A binder for this site on the Fic/DOC family protein from Methanomethylovorans had to cover a chemically mixed surface. Greasy and aromatic side chains lay among charged groups and exposed backbone, so any nonpolar cover had to leave the polar atoms with partners. All structures and binding changes described here were computed, and none was observed in an experiment.

Target sequence: MYIVTADNIKDIHDEVIANSGGSPGVLIIGTLEHISFECNRKQRAFVKAAVALHGVVTMHPFFDGNKRTGLAIAYVILRSHGYELQAEEEDIIDFLLQVACYKVDLKGVEEWFRKSTVRA

Starting minibinder sequence: MLNEELEKFYEKLKKRFRKEVEELMKKFGVSKKTQKFLEEVEEQHEDHFYEQMSYLKSKGDSEEGIEFYAEVMLFNILEDLLEYVEYKEKQ

Computed backbone of the complex, before any changes:
């Protein structure tokens, strides 16, 4: 995914909710548009994926499933740029909680992807 | 920039957040390390609340809509903090 749209993020959220549960719905559409706009200003895979994950997790565009959706969209971006996320589930959970608690900023998310991915 | 009504709401939201974080720390008898973490996270979230509310106002969202967004966001943040405390204090 080289071009990120609000619809792309919403479609991924719909699938996340369908597969793993939670309440559906967009809380604020303008936030989705903002996140997609900022993603598309970045050309490098890790930066683009970091903007998507950090944005969705911290700005809460959805009623529910923001952490799961942020991870899912970042995964799609990384895969489309030839990278595969390789991290233990426990490390992913800990990472997402730290992002949600503002302990990992945008640069920290980028570094985590660099350490946690391999070329596919 | 918030208007007078949203500034009043923000101050009430901050007081609620601080109270909920304090109750969380008491409930779990958190370590000094975890207490310091939560105090730092609380400050960062307060600034983020203000920034997000200001952004939405600049985009023309209604005061009621902005307040509703902030309420849902607070709920989600508190759930994240609860999960963090439970996860780290189990270690």
């Amino acid at each position: 995914m080289y071009i990120v749209t609000a619809d792309n993020i919403k479609d991924i959220h719909d699938e996340v909710i369908a597969n793993s549960g939670g309440s559906p719905g967009v809380l604020i559409i303008g936030t989705l548009e903002h996140i997609s706009f900022e993603c598309n200003r970045k050309q490098r895979a890790f930066v683009k994926a970091a903007v998507a994950l950090h944005g969705v997790v911290t700005m809460h565009p959805f009623f529910d499933g923001n952490k799961r959706t942020g991870l899912a969209i970042a995964y799609v971006i990384l895969r489309s740029h030839g990278y595969e996320l390789q991290a233990e589930e426990e490390d992913i959970i800990d990472f997402l909680l730290q992002v949600a608690c503002y302990k990992v900023d945008l640069k920290g998310v980028e570094e985590w992807f660099r350490k946690s991915t391999v070329r596919a | 920039m918030l208007n007078e009504e949203l500034e009043k709401f923000y101050e009430k939201l901050k007081k609620r957040f601080r109270k909920e974080v304090e109750e969380l720390m008491k409930k779990f008898g958190v370590s000094k390390k975890t207490q310091k973490f939560l105090e730092e996270v609380e400050e960062q979230h307060e600034d983020h609340f203000y920034e997000q509310m200001s952004y939405l106002k600049s985009k023309g969202d209604s005061e009621e809509g902005i307040e509703f967004y902030a309420e849902v966001m607070l709920f989600n943040i508190l759930e994240d903090l609860l999960e963090y405390v439970e996860y780290k204090e189990k270690q």

The 91-residue binder met the target with its second and third helices, and served as the first baseline. Each step mutated the best design so far and was compared with it. Mutations always refer to the binder.

Step 1 combined V41A, Y55F and Y69H, and left predicted binding about the same. In helix 2, Ala41 only grazed target Cys101 and Lys103, where valine had rested, while Phe55 kept target His34 and added Met59. In helix 3, His69 preserved the tyrosine's contacts with target Leu27 and Ile28 and its hydrogen bond to the Met59 backbone, and also reached His60. Gains and losses may have cancelled, and the baseline stayed.

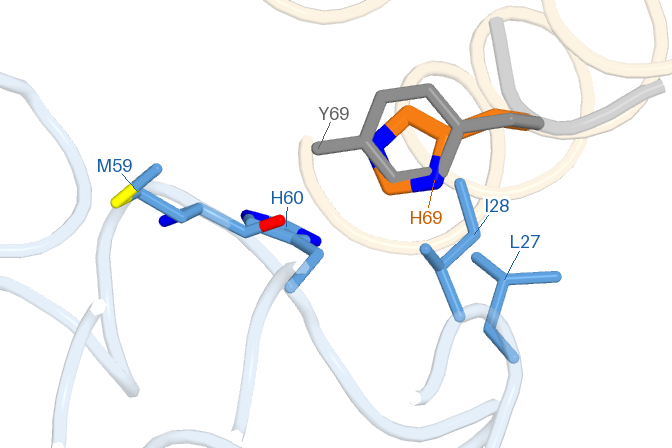
Y69H beside target Leu27, Ile28, Met59 and His60, with the old side chain gray, the new one orange and the target residues blue. In every panel, a dashed line is a polar contact in that particular model; the text follows the consensus of the predictions, so the two can differ.

In step 2, N76Q made the modelled interaction stronger. Asn76, in helix 3, had touched and hydrogen-bonded to target His60. Glutamine kept both interactions and added hydrogen bonds to target Asn66 and the backbone of Phe62 and Phe63. Its extra methylene probably brought the amide within reach of these polar groups. Binder Tyr84 and Tyr87 also gained contacts with target Cys101 and Leu97, respectively. Gln76 entered the baseline.

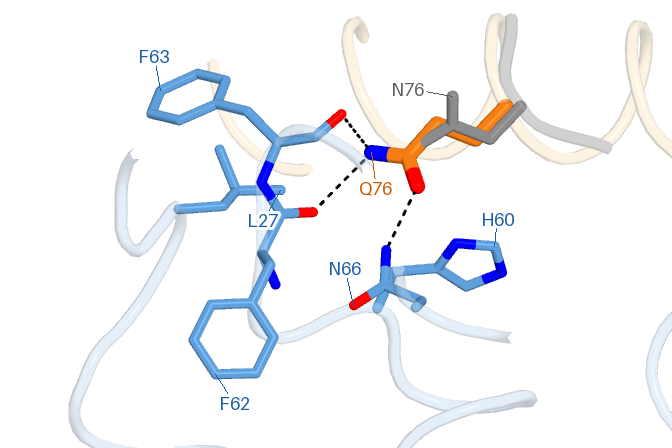
N76Q with target Leu27, His60, Phe62, Phe63 and Asn66.

Step 3 paired V41S with Y55F and was favored by the calculation. Valine had by then only brushed target Cys101, and serine lay just as lightly against Cys101 and Lys103. Phe55 stayed on target His34 without the tyrosine hydroxyl, and binder Gln52 gained contact with target Met59. These small shifts did not clearly explain the gain or assign it to either mutation. Both were carried forward.

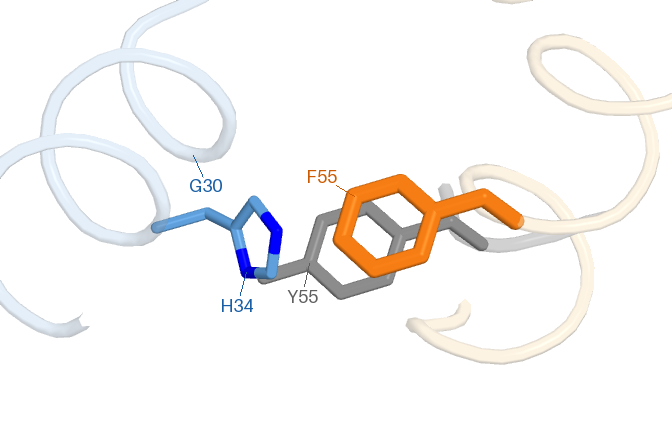
Y55F with target Gly30 and His34.

Step 4 made Y69H alone, and the modelled interaction became much weaker. Histidine still lay against target Leu27 and Ile28 but lost the tyrosine's hydrogen bond to the Met59 backbone, and binder Gln76 lost its bond to target Asn66. The shorter side chain had made the Met59 bond in step 1, so it was apparently a less dependable partner, sensitive to the rest of the design. Tyr69 was retained.

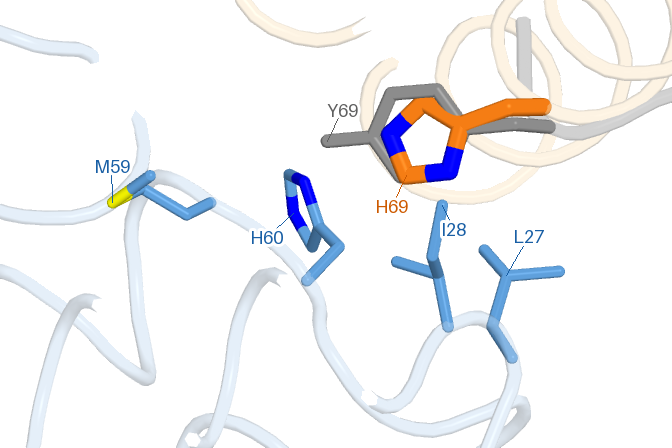
Y69H with target Leu27, Ile28, Met59 and His60.

F68Y, in step 5, had no appreciable effect on predicted binding. Either ring at this helix 3 position rested against target Leu27 and Phe63, and the added hydroxyl found no partner on the target. The baseline kept Phe68.

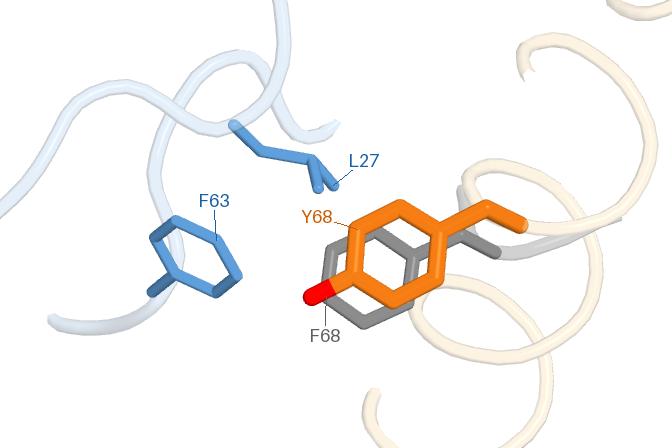
F68Y with target Leu27 and Phe63.

Step 6 introduced F68T, D80S and Y87Q, which together were predicted to impair binding. Thr68 no longer held target Leu27 and Phe63. Ser80 replaced the aspartate's salt bridge to target Lys67 with a hydrogen bond and lost contact with Ala100. Gln87 only skimmed target Ile93, Asp94 and Leu97, which tyrosine had covered while hydrogen-bonding to the Glu90 backbone. Helix 3 thus gave up both nonpolar cover and a charge pair, though their shares of the loss could not be separated. The set was dropped.

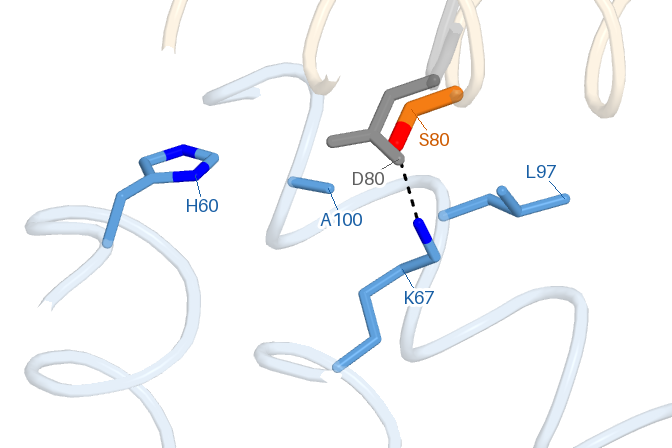
D80S with target His60, Lys67, Leu97 and Ala100.

With H45M and D61Q in step 7, the design was more likely to bind, by the model. Met45, in helix 2, touched target Cys101 as histidine had. In the loop between the two helices, Gln61 settled against target Ile28, which aspartate had scarcely reached. A longer, uncharged side chain plausibly suited that hydrocarbon neighbor, and methionine may have suited the cysteine, but neither was tested alone. Both joined the baseline.

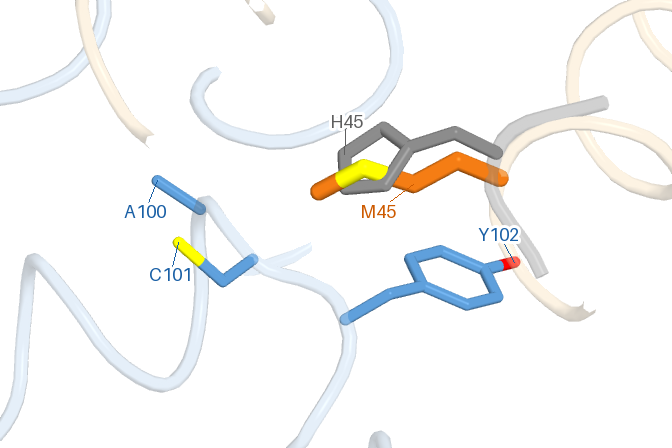
H45M with target Ala100, Cys101 and Tyr102.

Step 8, I77Q with K88N, was neutral in the calculation. In helix 3, Ile77 had been at the edge of target His60, and glutamine remained marginal to His60 and Tyr102. Asn88 gave up the lysine's salt bridge to target Asp94. Elsewhere, binder Ser41 gained contact with target Cys101 as Met45 and Leu81 lost it, and binder Met73 reached target Met59. The salt bridge appeared dispensable in this combination, which was not adopted.

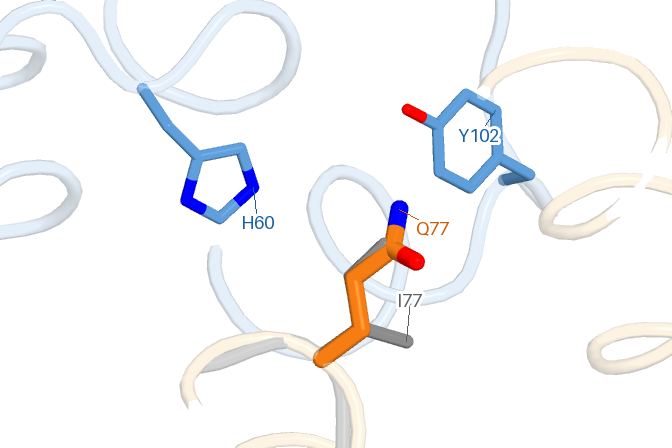
I77Q with target His60 and Tyr102.

In step 9, L81I left the modelled interaction essentially unchanged. Leu81, in helix 3, had rested on target Cys101, whereas isoleucine, branched closer to the backbone, hardly reached it. New contacts from binder Phe37, Ile77 and Tyr84 to target Gln98, Tyr102 and Leu97, respectively, may have compensated. Leucine stayed.

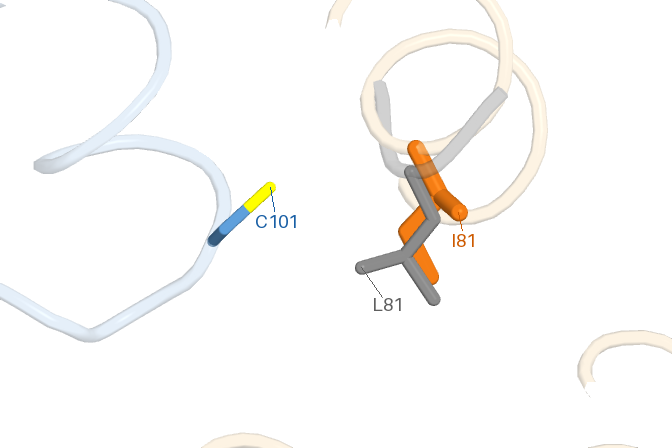
L81I with target Cys101.

Step 10 brought together F37W, L81N and K88L, again with little change in predicted binding. Trp37, in helix 2, kept the phenylalanine's contacts with target Cys101 and Lys103, and its backbone hydrogen-bonded to Lys103. Asn81 drew away from Cys101, and Leu88 could not pair with target Asp94, which instead bonded to binder Tyr84. Binder Ser41 and Tyr87 lost hydrogen bonds to the target backbone. The trades seemed to balance, and the baseline stood.

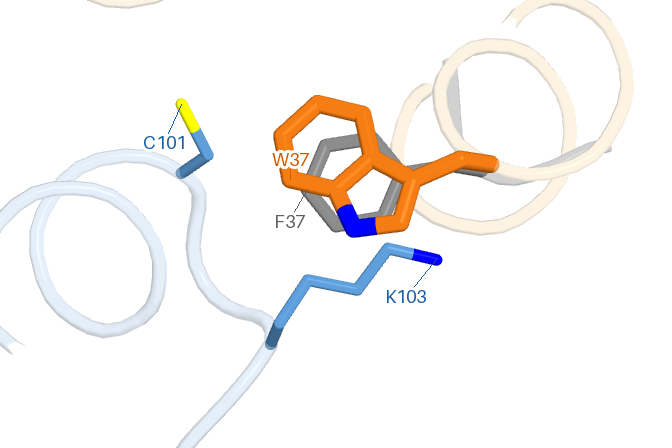
F37W with target Cys101 and Lys103.

L81F alone, in step 11, was predicted to improve binding. Phenylalanine contacted target Cys101, as leucine had. Around it, binder Phe37 gained target Gln98, Ser41 gained Cys101 and Ile77 gained Tyr102, while Met45 left Cys101 and His48 lost a hydrogen bond to Tyr102. Similar gains had appeared in step 9 without benefit, so the ring itself may have mattered, perhaps by covering the polarizable sulfur better than leucine, isoleucine or asparagine. Phe81 was carried forward.

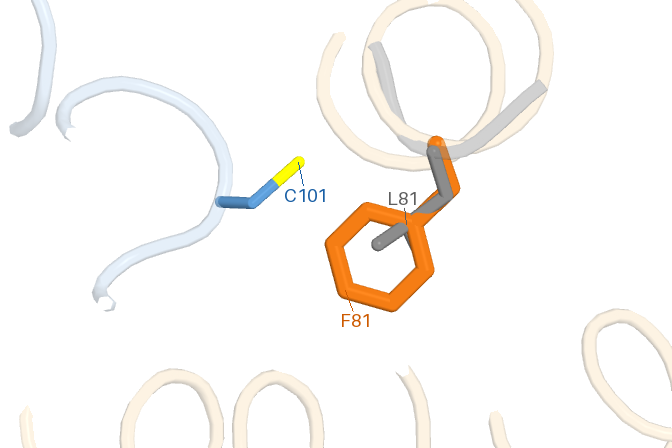
L81F with target Cys101.

Step 12, L56T with Y69N, was strongly disfavored by the calculation. Thr56, in helix 2, still met target Ile28 as leucine had. Asn69 kept target Leu27 and Ile28 but lost the bond to the Met59 backbone, and binder Gln76 again let go of target Asn66. Binder Gln61 and Ile77 also lost contacts, although Phe55 gained some. The resemblance to step 4 pointed to the loss of tyrosine, without clearing L56T. Neither was kept.

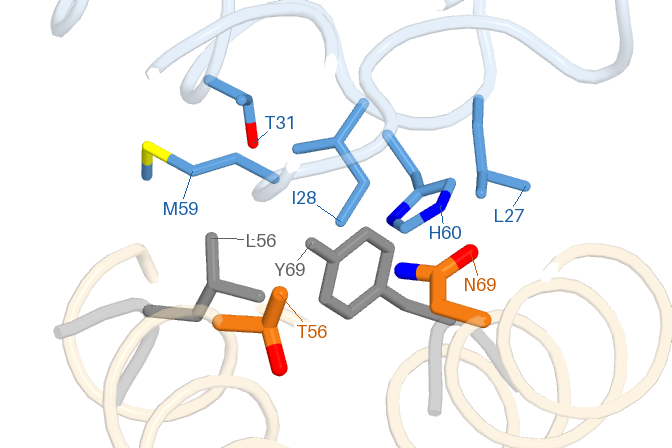
Y69N and L56T with target Leu27, Ile28, Thr31, Met59 and His60.

In step 13, F37V made the modelled interaction weaker. Phenylalanine had spanned target Gln98, Cys101 and Lys103, but valine reached only Lys103, and a new contact between binder Tyr84 and Cys101 did not make up for it. Since tryptophan had been tolerated in step 10, the position seemed to need the breadth of a large side chain. Phe37 remained.

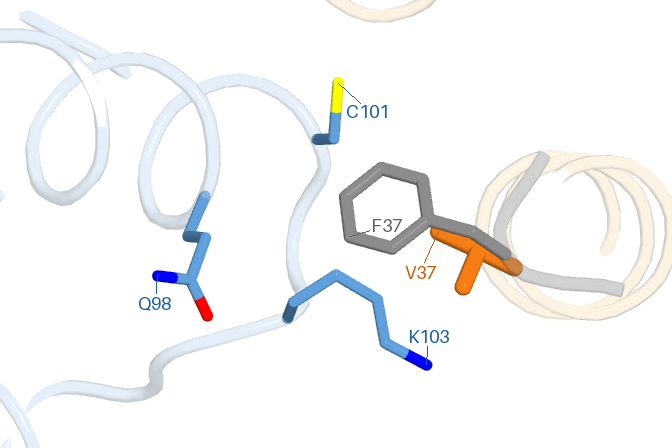
F37V with target Gln98, Cys101 and Lys103.

L56M and F68P, in step 14, left the design far less likely to bind, by the model. Met56 maintained the leucine's contact with target Ile28, but Pro68 had no lasting hold on Leu27 or Phe63, and binder Gln61 slipped off Ile28. Proline removed the aromatic ring and, lacking a backbone NH, may also have disturbed helix 3. It was the likelier cause, though it was not isolated. The pair was discarded.

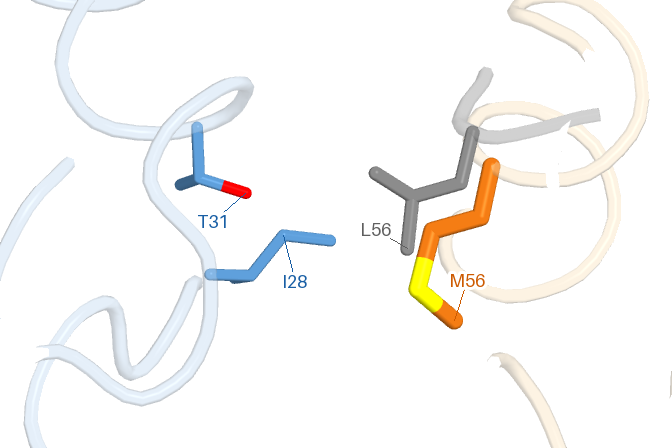
L56M with target Ile28 and Thr31.

Step 15 combined Q52M, Q61V and Y87L, and the calculation favored it. Met52, in helix 2, and Val61 kept the glutamines' contacts with target Met59 and Ile28, respectively, now with nonpolar side chains. Leu87 touched only target Asp94, giving up Ile93, Leu97 and the bond to the Glu90 backbone. Binder Met45 regained target Cys101, while Ile77 lost Tyr102. Better matching of greasy surfaces could have outweighed the losses, but no single mutation could be credited. All three entered the baseline.

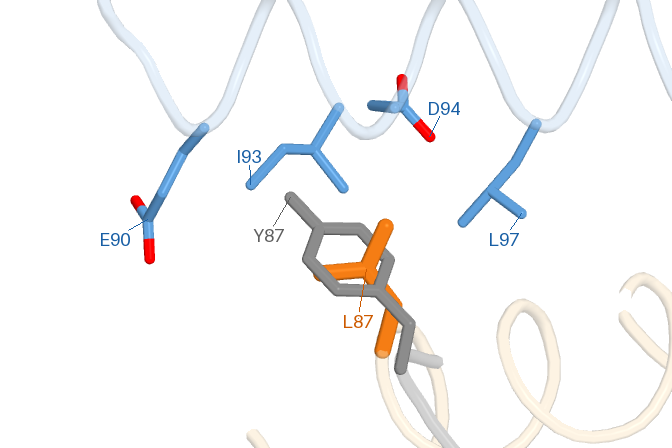
Y87L with target Glu90, Ile93, Asp94 and Leu97.

In step 16, H48A with Y69H was predicted to impair binding severely. Ala48, in helix 2, still touched target Tyr102 but lost the histidine's contact with Thr58 and its hydrogen bond to that residue's backbone. His69 this time preserved all the tyrosine's contacts, including the Met59 bond. The visible loss was therefore at position 48, yet Y69H alone had been very costly in the step 4 prediction, so either could have contributed. The baseline was unchanged.

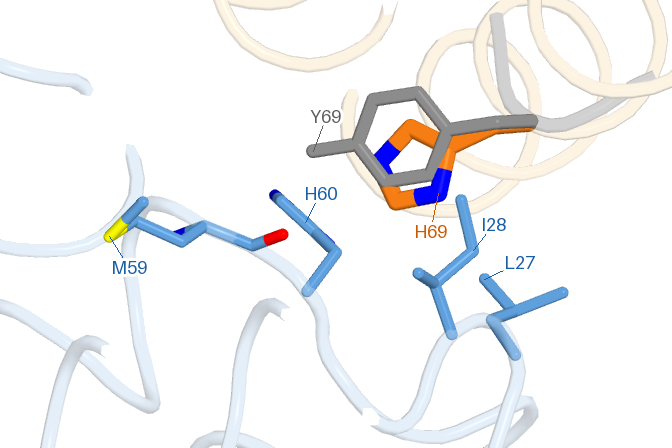
Y69H with target Leu27, Ile28, Met59 and His60.

E51F, in step 17, made no real difference to the modelled interaction. Glu51, in helix 2, had lain at the fringe of target Tyr102, and phenylalanine found no consistent partner. The ring presumably sat outside the interface, and it was not adopted.

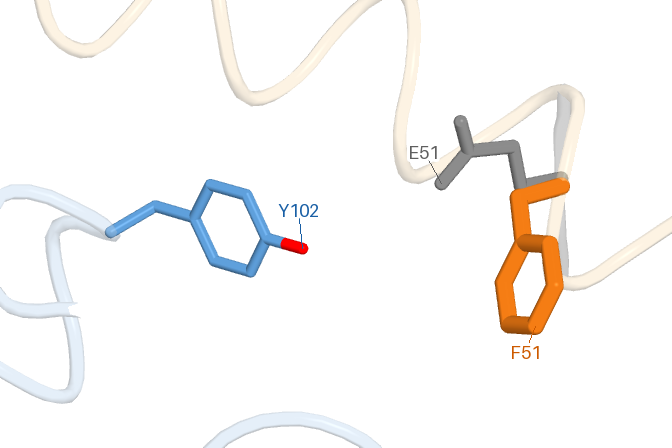
E51F with target Tyr102.

The best design overall was the one from step 15. Relative to the start it carried V41S, H45M, Q52M, Y55F, D61V (by way of glutamine), N76Q, L81F and Y87L. It was predicted to bind far better than the starting design, with a confidently modelled interface.

Final minibinder sequence: MLNEELEKFYEKLKKRFRKEVEELMKKFGVSKKTQKFLEESEEQMEDHFYEMMSFLKSKGVSEEGIEFYAEVMLFQILEDFLEYVELKEKQ

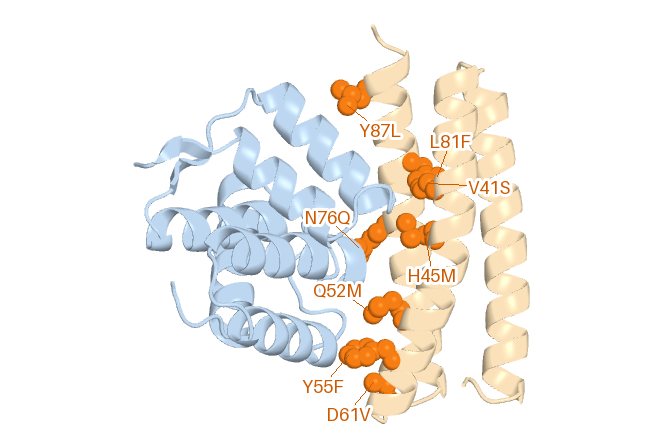
The final complex, with the target pale blue, the binder pale orange and the side chains that differ from the start as orange spheres.

Overall, the predictions favored well-placed hydrogen bonds flanked by aromatic and other nonpolar side chains. The clearest preferences, each from a single mutation, were for binder Gln76 reaching target His60, Asn66 and the Phe62 and Phe63 backbone, Tyr69 lying on Leu27 and Ile28 and bonding to the Met59 backbone, and Phe37 and Phe81 covering Cys101. Position 68 accepted phenylalanine or tyrosine against target Leu27 and Phe63. Combined mutations gave softer support to binder Ser41 and Met45 near target Cys101, Met52 and Phe55 at Met59, Val61 at Ile28, His48 at the Thr58 backbone and Asp80 opposite Lys67.

The calculations argued against shortening binder residues 37, 69 or 76, and against designs with threonine or proline at 68. They showed little need for the salt bridge from binder Lys88 to target Asp94, and no reward for a ring at position 51, where it had no target surface to cover.